The site on Gp77, a phage protein from Bifidobacterium magnum, posed a problem of mixed chemistry. Aromatic and aliphatic side chains lay among acidic and basic ones across helices, strands and loops, so a binder had to cover nonpolar surface while leaving nearby polar groups either paired or in water.

The target sequence was: MSTRDIIAERDNGCCVRCGKYCIGQTASIHHRKRRSQANKRERDQPQNLVLLCGTGTTGCHGWAHANVADAQTMGYLLHSWEDPAARPVYTKDGWKQPLEDGTYKTIN

The starting binder was a nanobody: QVQLVESGGGLVQAGGSLRLSCAASGFTSSDQIFHWYRQAPGKEREWVAAIYISDGDTHYADSVKGRFTISRDNAKNTVYLQMNSLKPEDTAVYYCNVLDLSGLRKPKQYWGQGTQVTVSA

A model of the two together, with the target as the first chain:
């Protein structure tokens, strides 16, 4: 099972931020920690990846890049020193921590 | 006002143990995640371990799994890092960090001052 398949199944084919159904639509597997800053192991781990609608300039994926401070606050972008395994993301369903096994821990 | 104070650092021989403490004050709920980070000279800061205050769930970096244990004492508002089987590569300034999620869309991050751990060969 590919990483893309794991993320699509975990996220029910929907944008993590807004809930828009993304199967067959313009959508992105978004890296929370930038590929240039992540080591090979963490880069493609489920903890680092979220399904977002749109492209790098449209939808919620575009929102994350256009609103870096808010995206960092809500966990859609991470600083180079942060670890995706210990930093939750603010989803449509509240704060969740993506886990290594391809599931979420719900926090509040 | 939130304050974090680390203690317990020092000099230890390889194979030895240390326990770091992070005493916290000023929090009003259990929606915190405590982290330990470390930074060695000339290297980027790296994450070490985390504990969720609400349920005690723990997570560790691969480099410390099996050797380090993060724990909490909620009565004292203190988080500990028990470091066993220490290696020279564990030498770093260790920082306590809290991610406070109680503000929902406006989480806050707090950092301690750091405590030095030096592991001699």
């Amino acid at each position: 099972m590919s990483t893309r398949d794991i993320i699509a199944e975990r996220d029910n084919g929907c944008c993590v931020r807004c809930g828009k159904y993304c199967i067959g639509q313009t959508a992105s597997i978004h890296h929370r920690k930038r590929r240039s800053q992540a080591n090979k192991r963490e880069r493609d781990q489920p903890q680092n990846l979220v399904l977002l609608c749109g492209t790098g300039t449209t939808g919620c994926h575009g929102w994350a890049h256009a609103n870096v401070a808010d995206a960092q606050t809500m966990g859609y972008l991470l600083h180079s020193w942060e670890d995706p395994a210990a930093r939750p993301v603010y989803t449509k369903d509240g704060w969740k921590q993506p886990l290594e096994d391809g599931t979420y821990k719900t926090i509040n | 006002q939130v304050q974090l104070v680390e203690s317990g650092g020092g000099l230890v021989q390889a194979g030895g143990s240390l326990r770091l403490s992070c005493a916290a004050s000023g929090f009003t709920s259990s929606d915190q995640i405590f982290h330990w980070y470390r930074q060695a000279p000339g290297k980027e800061r790296e994450w070490v371990a985390a504990i969720y205050i609400s349920d005690g769930d723990t997570h560790y970096a691969d480099s410390v799994k099996g050797r380090f244990t993060i724990s909490r004492d909620n009565a004292k508002n203190t988080v500990y890092l028990q470091m066993n089987s220490l290696k020279p590569e564990d030498t770093a300034v260790y920082y306590c960090n809290v991610l406070d999620l109680s503000g929902l869309r406006k989480p806050k991050q707090y950092w301690g001052q750091g405590t030095q751990v030096t592991v001699s060969a």

All structures and changes in binding described here were computed predictions, and none was measured. Residues are numbered sequentially along each chain, without an antibody numbering scheme.

In the starting model, the nanobody's framework lay against target W81, D83 and A86 and formed a salt bridge with target R41. Among its variable loops, CDR1 met target A86 and P88, CDR2 met target Q97, K105 and I107, and CDR3 spread over the surface around target W95. Each mutant was made from the best design so far, termed the incumbent.

Once the CDR3 edits L104→F and P107→A were made, binding was expected to increase relative to the start. Binder position 104 lost its backbone hydrogen bond to target W95 and kept no stable contact. Binder A107, however, still rested on W95 and formed a main-chain hydrogen bond with target T73, plausibly because alanine has the amide hydrogen that proline lacks. Its neighbour K106 gained a salt bridge to target D70 and packing against T73 and M74. Neither edit was tested alone, and both were carried forward.

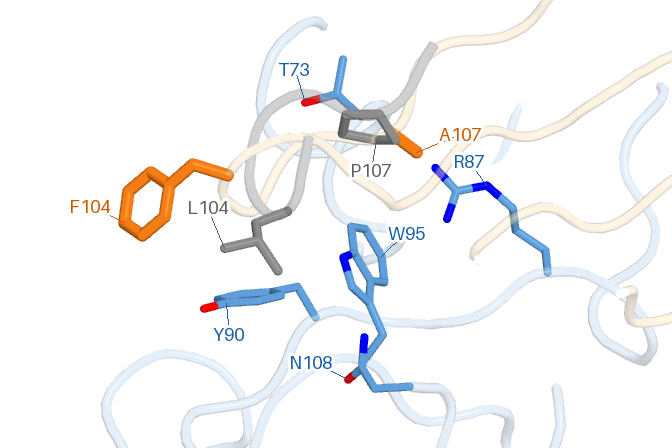
Binder edits L104→F and P107→A are shown with target T73, Y90 and W95, with old side chains in gray, new ones in orange and target residues in blue. Only one of the repeated predictions is pictured each time, with dashes for its possible hydrogen bonds; the text follows the consensus of the predictions, so the two can differ.

The binder was next modified through L99→K, F104→L, R105→I and Q109→Y, and its predicted affinity fell sharply. In the incumbent, L99 had rested on target R87, R105 on target Y90, and Q109 had hydrogen-bonded to target E82. The mutant could not be placed reliably. A lysine beside R87 may have been repelled, although the other edits could have contributed.

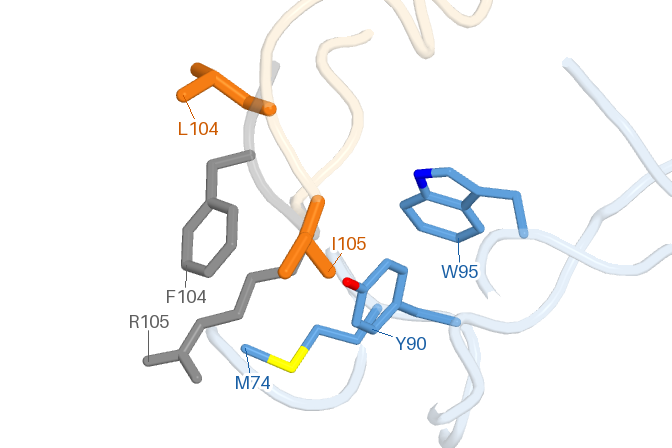
Binder R105→I and F104→L are overlaid on the earlier pose, beside target M74, Y90 and W95.

The computed outcome of Y52→I, D57→Q and A107→I was a large loss of engagement. The edits removed a CDR2 ring that had touched target Q97, K105 and I107, neutralised an acid paired with target K105, and added bulk beside target T73 and W95. No dependable complex emerged to distinguish these possible causes.

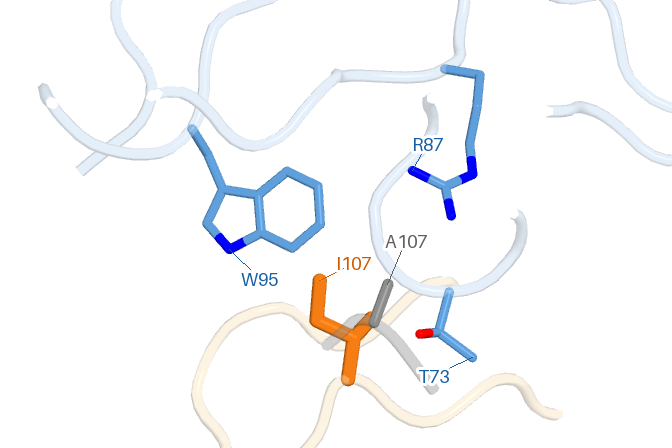
Binder A107→I is overlaid on the earlier pose, near target T73, R87 and W95.

The pair R105→P and Q109→D seemed to matter little for predicted binding. Binder P105 preserved the contact with target Y90, whereas D109 exchanged a hydrogen bond to target E82 for an approach between like charges. New contacts, including a backbone hydrogen bond from binder L101 to target W95, may have offset that cost. The incumbent was retained.

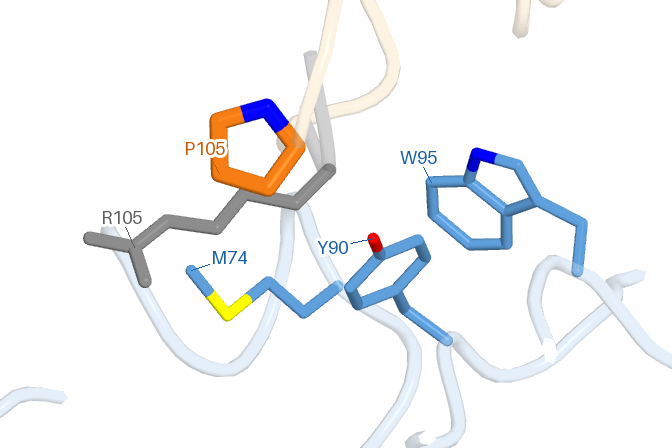
Binder R105→P is shown with target M74, Y90 and W95.

With I33→T, D57→N and R105→N, the modelled complex seemed much more loosely bound, and its geometry was uncertain. Binder I33 had covered target P88, D57 had paired with target K105, and R105 had leaned on target Y90. Small, neutral polar residues presumably supplied less of this packing and charge pairing.

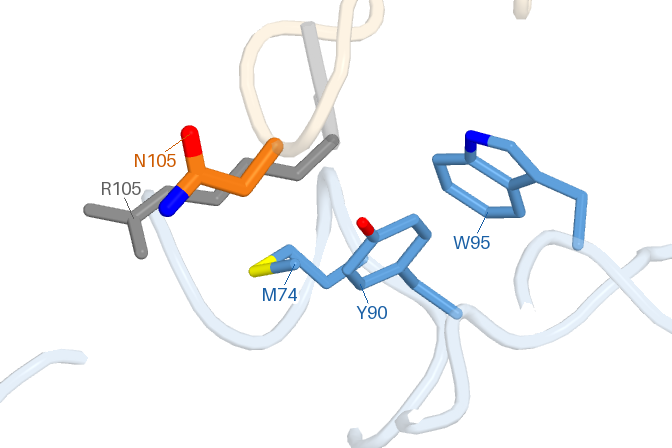
Binder R105→N is shown beside target M74, Y90 and W95.

The predicted effect of D57→N and Q109→R on binding was strongly negative. Arginine might in principle have paired with target E82, the former partner of binder Q109, but no credible arrangement was found. Loss of the salt bridge from binder D57 to target K105 was a plausible cause, though not an isolated one.

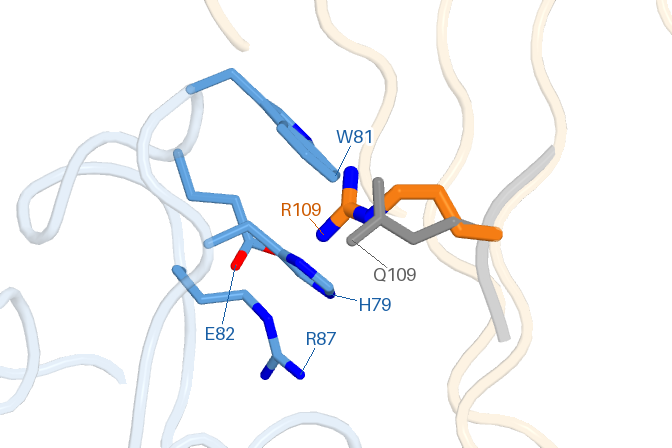
Binder Q109→R is overlaid on the earlier pose, near target W81, E82 and R87.

When D31→G, R105→P and A107→P were introduced, binding was expected to drop far below that of the incumbent, and the binder had no settled position. Its D31 had only grazed target N108, and P105 had already been tolerated. Suspicion therefore fell on binder P107, which could not donate a backbone hydrogen bond to target T73, although the starting design had docked with proline there.

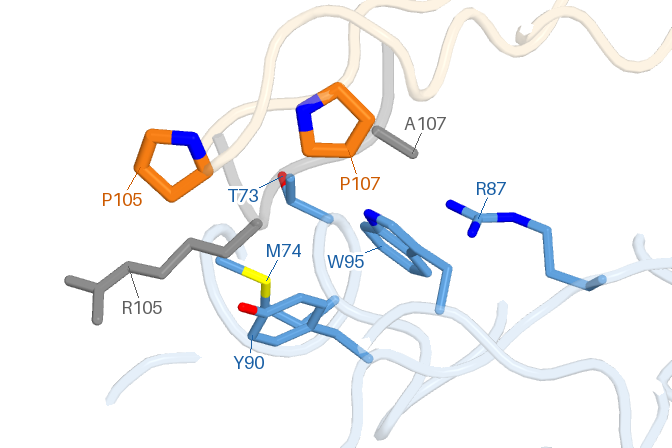
Binder A107→P and R105→P are shown with target T73, Y90 and W95.

Through Y52→D, L99→N, R105→M and K106→Y, both CDR2 and CDR3 were altered, and computed affinity fell steeply. The mutant gave up the ring beside target Q97, the leucine against target R87 and the charge paired with target D70. Without a trustworthy structure, the loss could not be apportioned.

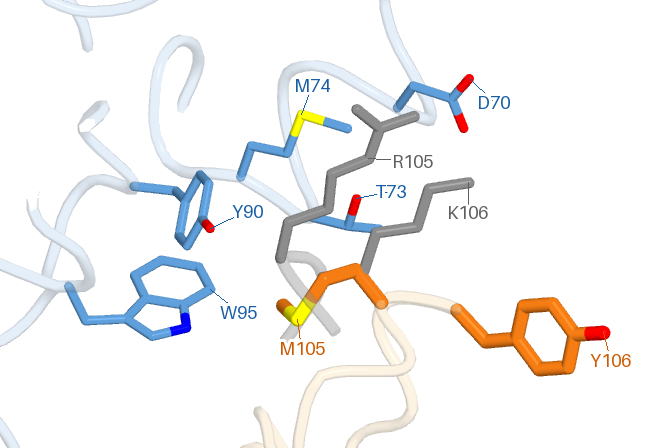
Binder R105→M and K106→Y are overlaid on the earlier pose, near target D70, M74 and Y90.

For L99→R and L101→V, the predicted outcome was a severe loss of engagement, with no well-defined complex. Binder L99 had lain against target R87, and L101 had nestled among target P88, W95 and I107. Arginine would have faced a like charge, and valine may have been too short to fill that nonpolar patch.

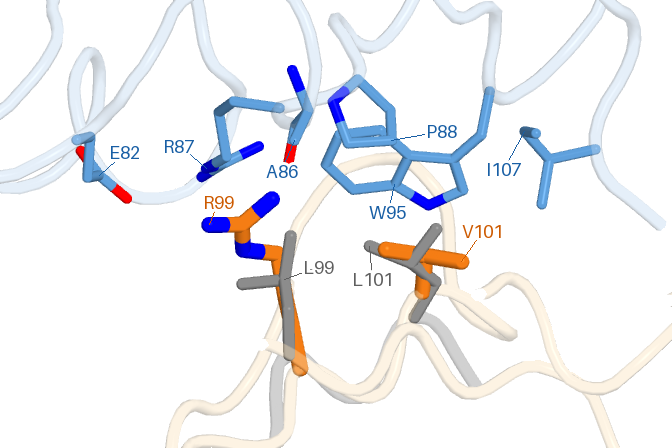
Binder L99→R and L101→V are overlaid on the earlier pose, among target R87, P88, W95 and I107.

The single edit L99→V appeared to hurt predicted binding badly, leaving the binder's placement unresolved. Because valine is also nonpolar, charge repulsion could not be the whole explanation at this position. The contact with target R87 probably depended on the reach and shape of leucine, or else branching near the backbone disturbed CDR3.

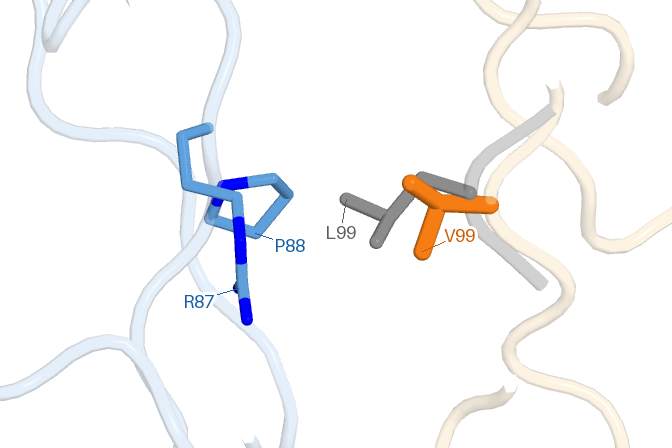
Binder L99→V is overlaid on the earlier pose, beside target R87 and P88.

With K106→L, the modelled complex seemed more loosely bound. The salt bridge to target D70 disappeared, and leucine only brushed target T73 and M74, against which lysine had packed. A new backbone hydrogen bond from binder F104 to target W95 did not compensate. This helical part of the target apparently preferred a long side chain ending in a positive charge.

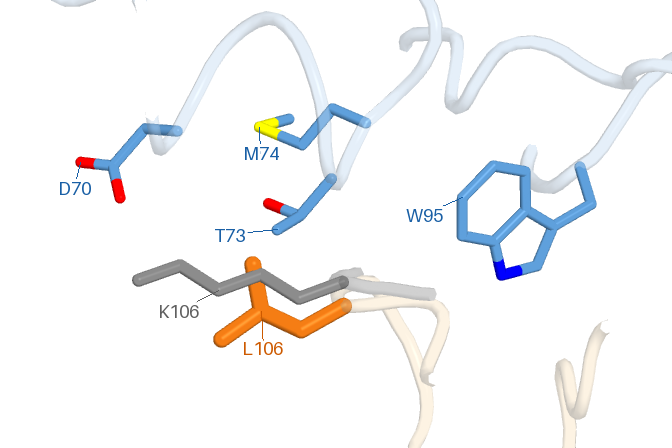
Binder K106→L is shown with target D70, T73 and M74.

The computed effect of I33→P and K106→F was heavily negative, and no reliable binding mode remained. Phenylalanine could not replace the lysine's salt bridge to target D70, while proline may have distorted the binder backbone where I33 had met target P88.

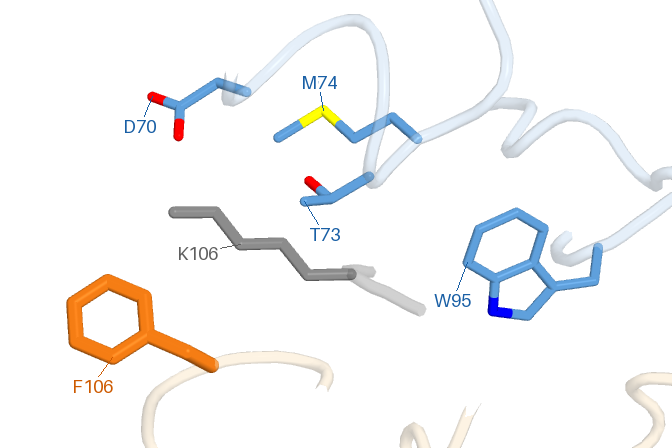
Binder K106→F is overlaid on the earlier pose, beside target D70, T73 and M74.

Once A50→I, Y52→L and R105→V were in place, binding was expected to decrease greatly. Binder A50 had scarcely reached target A86, Y52 had spanned target Q97, K105 and I107, and R105 had contacted target Y90. Crowding at position 50 or loss of the aromatic ring might have been responsible, but the new contacts could not be established.

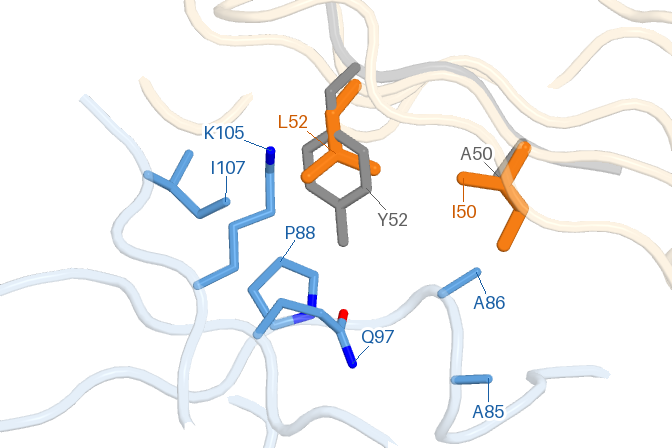
Binder Y52→L and A50→I are overlaid on the earlier pose, near target A86, Q97, K105 and I107.

The binder was then changed through L99→K and R105→Y, and its predicted affinity dropped a long way. Lysine again displaced the leucine beside target R87, and any stacking of the new tyrosine on target Y90 remained conjecture in so uncertain a model. The result agreed with the sensitivity already seen at binder position 99.

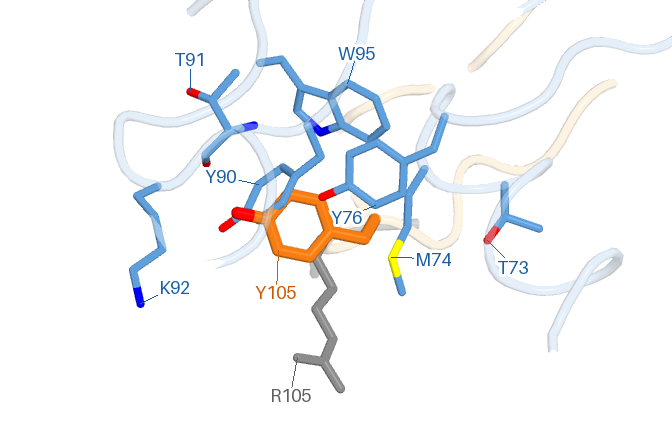
Binder R105→Y is overlaid on the earlier pose, among target M74, Y76, Y90 and W95.

The predicted outcome of D31→L, I33→V, S54→D and R105→P was an improvement in engagement. Binder L31 packed against target I107 and N108, where aspartate had made only glancing contact, and D54 hydrogen-bonded to the backbone of N108, where serine had lacked a steady partner. Binder V33 and P105 kept the contacts with target P88 and Y90, respectively, and binder L101 gained a backbone hydrogen bond to target W95. Fuller coverage of the target's C-terminus was a likely explanation, although no edit was isolated. This mutant became the incumbent.

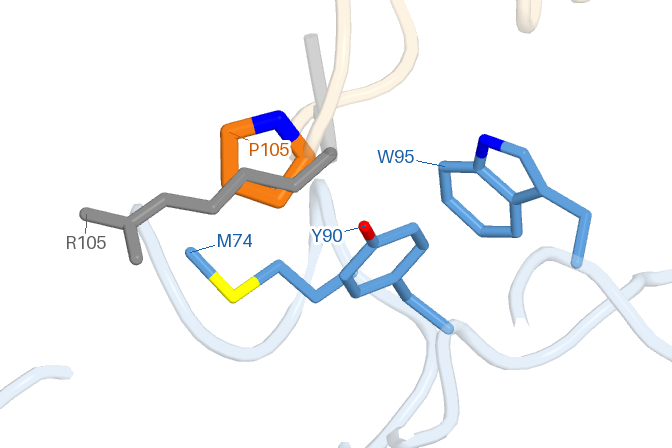
Binder R105→P is drawn alongside target M74, Y90 and W95.

The edit Y52→F seemed to help predicted binding. Removing the hydroxyl cost a hydrogen bond to target Q97, yet the ring stayed against target Q97, K105 and I107, and both it and binder H35 now packed against target A86. The ring's fit therefore appeared to matter more than its polar tip, and the edit was kept.

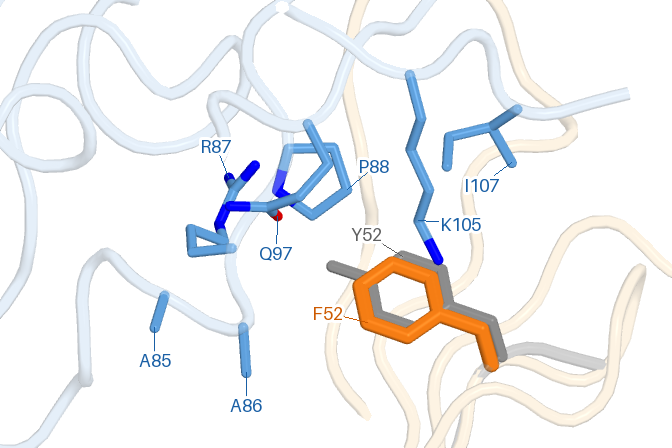
Binder Y52→F is shown with target A86, P88, Q97, K105 and I107.

With G103→N, K106→R and Q109→D, the modelled complex seemed more tightly bound. Binder R106 kept the salt bridge to target D70 and the packing against T73 and M74, while binder N103, like glycine, made no lasting contact. Binder D109 traded a hydrogen bond for an unfavourable approach to target E82, and binder H35 lost its packing against target A86. The contacts thus did not explain the gain, although arginine's broader charged group may have suited D70. All three edits entered the incumbent.

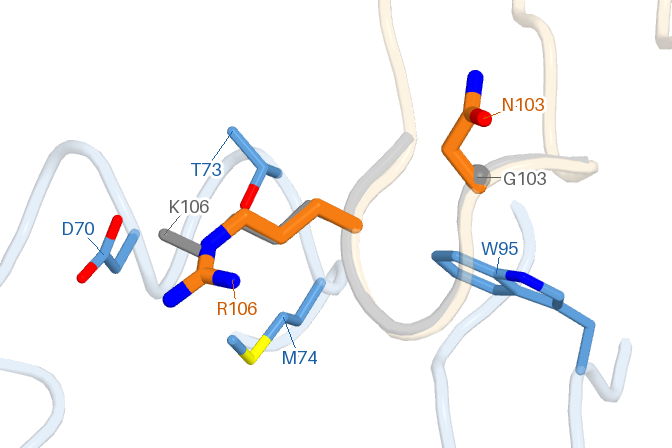
Binder K106→R and G103→N are shown with target D70, T73, M74 and W95.

The predicted effect of L99→I and L101→P was sharply negative, and the complex lost definition. Isoleucine, like valine, put a branch near the backbone where leucine had met target R87. Proline probably compromised both the packing of binder L101 among target P88, W95 and I107 and its backbone hydrogen bond to W95.

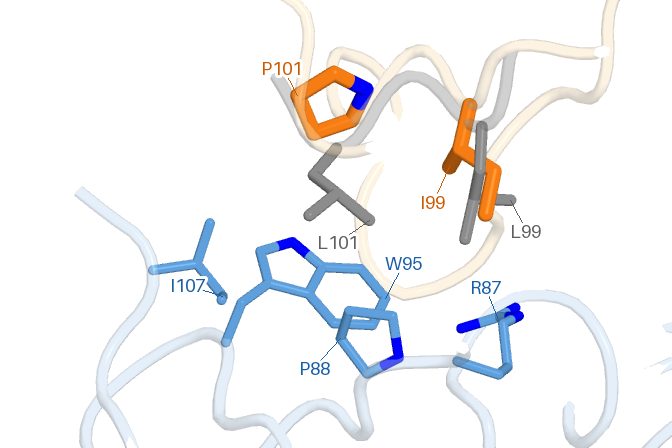
Binder L101→P and L99→I are overlaid on the earlier pose, among target R87, P88, W95 and I107.

When D54→I and D57→E were introduced, binding was expected to fall far below that of the incumbent. Binder I54 lost the hydrogen bond to the backbone of target N108 and hardly touched target I107. Binder E57 kept the salt bridge to target K105, but binder S30 lost its own bond to N108, and F52 came away from target P88 and K105. Preserving the charge pair was evidently insufficient when the surrounding contacts loosened.

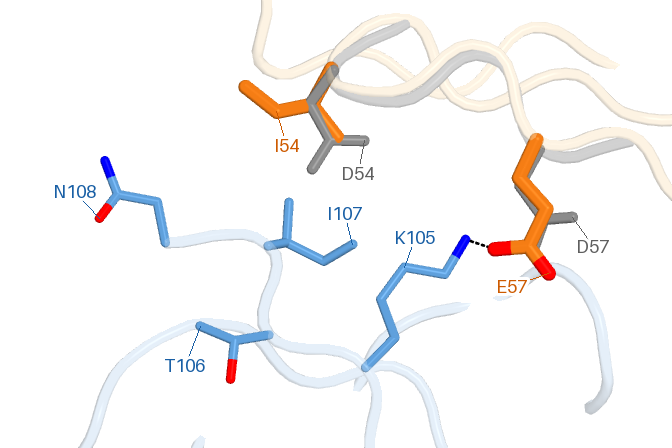
Binder D54→I and D57→E are overlaid on the earlier pose, beside target K105, I107 and N108.

The best design overall carried D31→L, I33→V, Y52→F, S54→D, G103→N, L104→F, R105→P, K106→R, P107→A and Q109→D. It was predicted to bind far better than the start, through a confidently modelled interface.

Its sequence was: QVQLVESGGGLVQAGGSLRLSCAASGFTSSLQVFHWYRQAPGKEREWVAAIFIDDGDTHYADSVKGRFTISRDNAKNTVYLQMNSLKPEDTAVYYCNVLDLSNFPRAKDYWGQGTQVTVSA

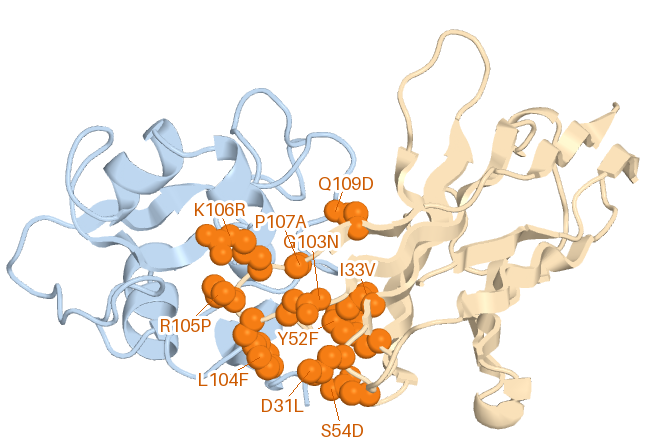
The whole final complex is shown with the target in pale blue, the binder in pale orange and side chains that differ from the start as orange spheres.

Taken together, the predictions favoured a closely fitted nonpolar centre. This comprised binder L99 against target R87, binder L101 among target P88, W95 and I107, a compact aliphatic residue at binder position 33 over target P88, and an aromatic ring at position 52, preferably phenylalanine. Around it they favoured a long basic residue at binder position 106 for target D70, aspartates at 55 and 57 for target K105, and a small residue with a free backbone amide at 107 for target T73. Binder L31 and D54 covered the target's C-terminus, binder F104 and P105 lay on target Y90, and the unedited framework residues Y37, R45, W47 and D62 engaged target W81, D83, A86 and R41.

The predictions argued most directly against shortening binder L99 to valine or replacing the basic residue at 106 with leucine, since those edits were tested alone. Every other replacement of L99 also fared poorly, as did changing binder L101 or D57, removing the ring at 52, or enlarging A107, but these warnings rested on combined edits and were correspondingly less certain.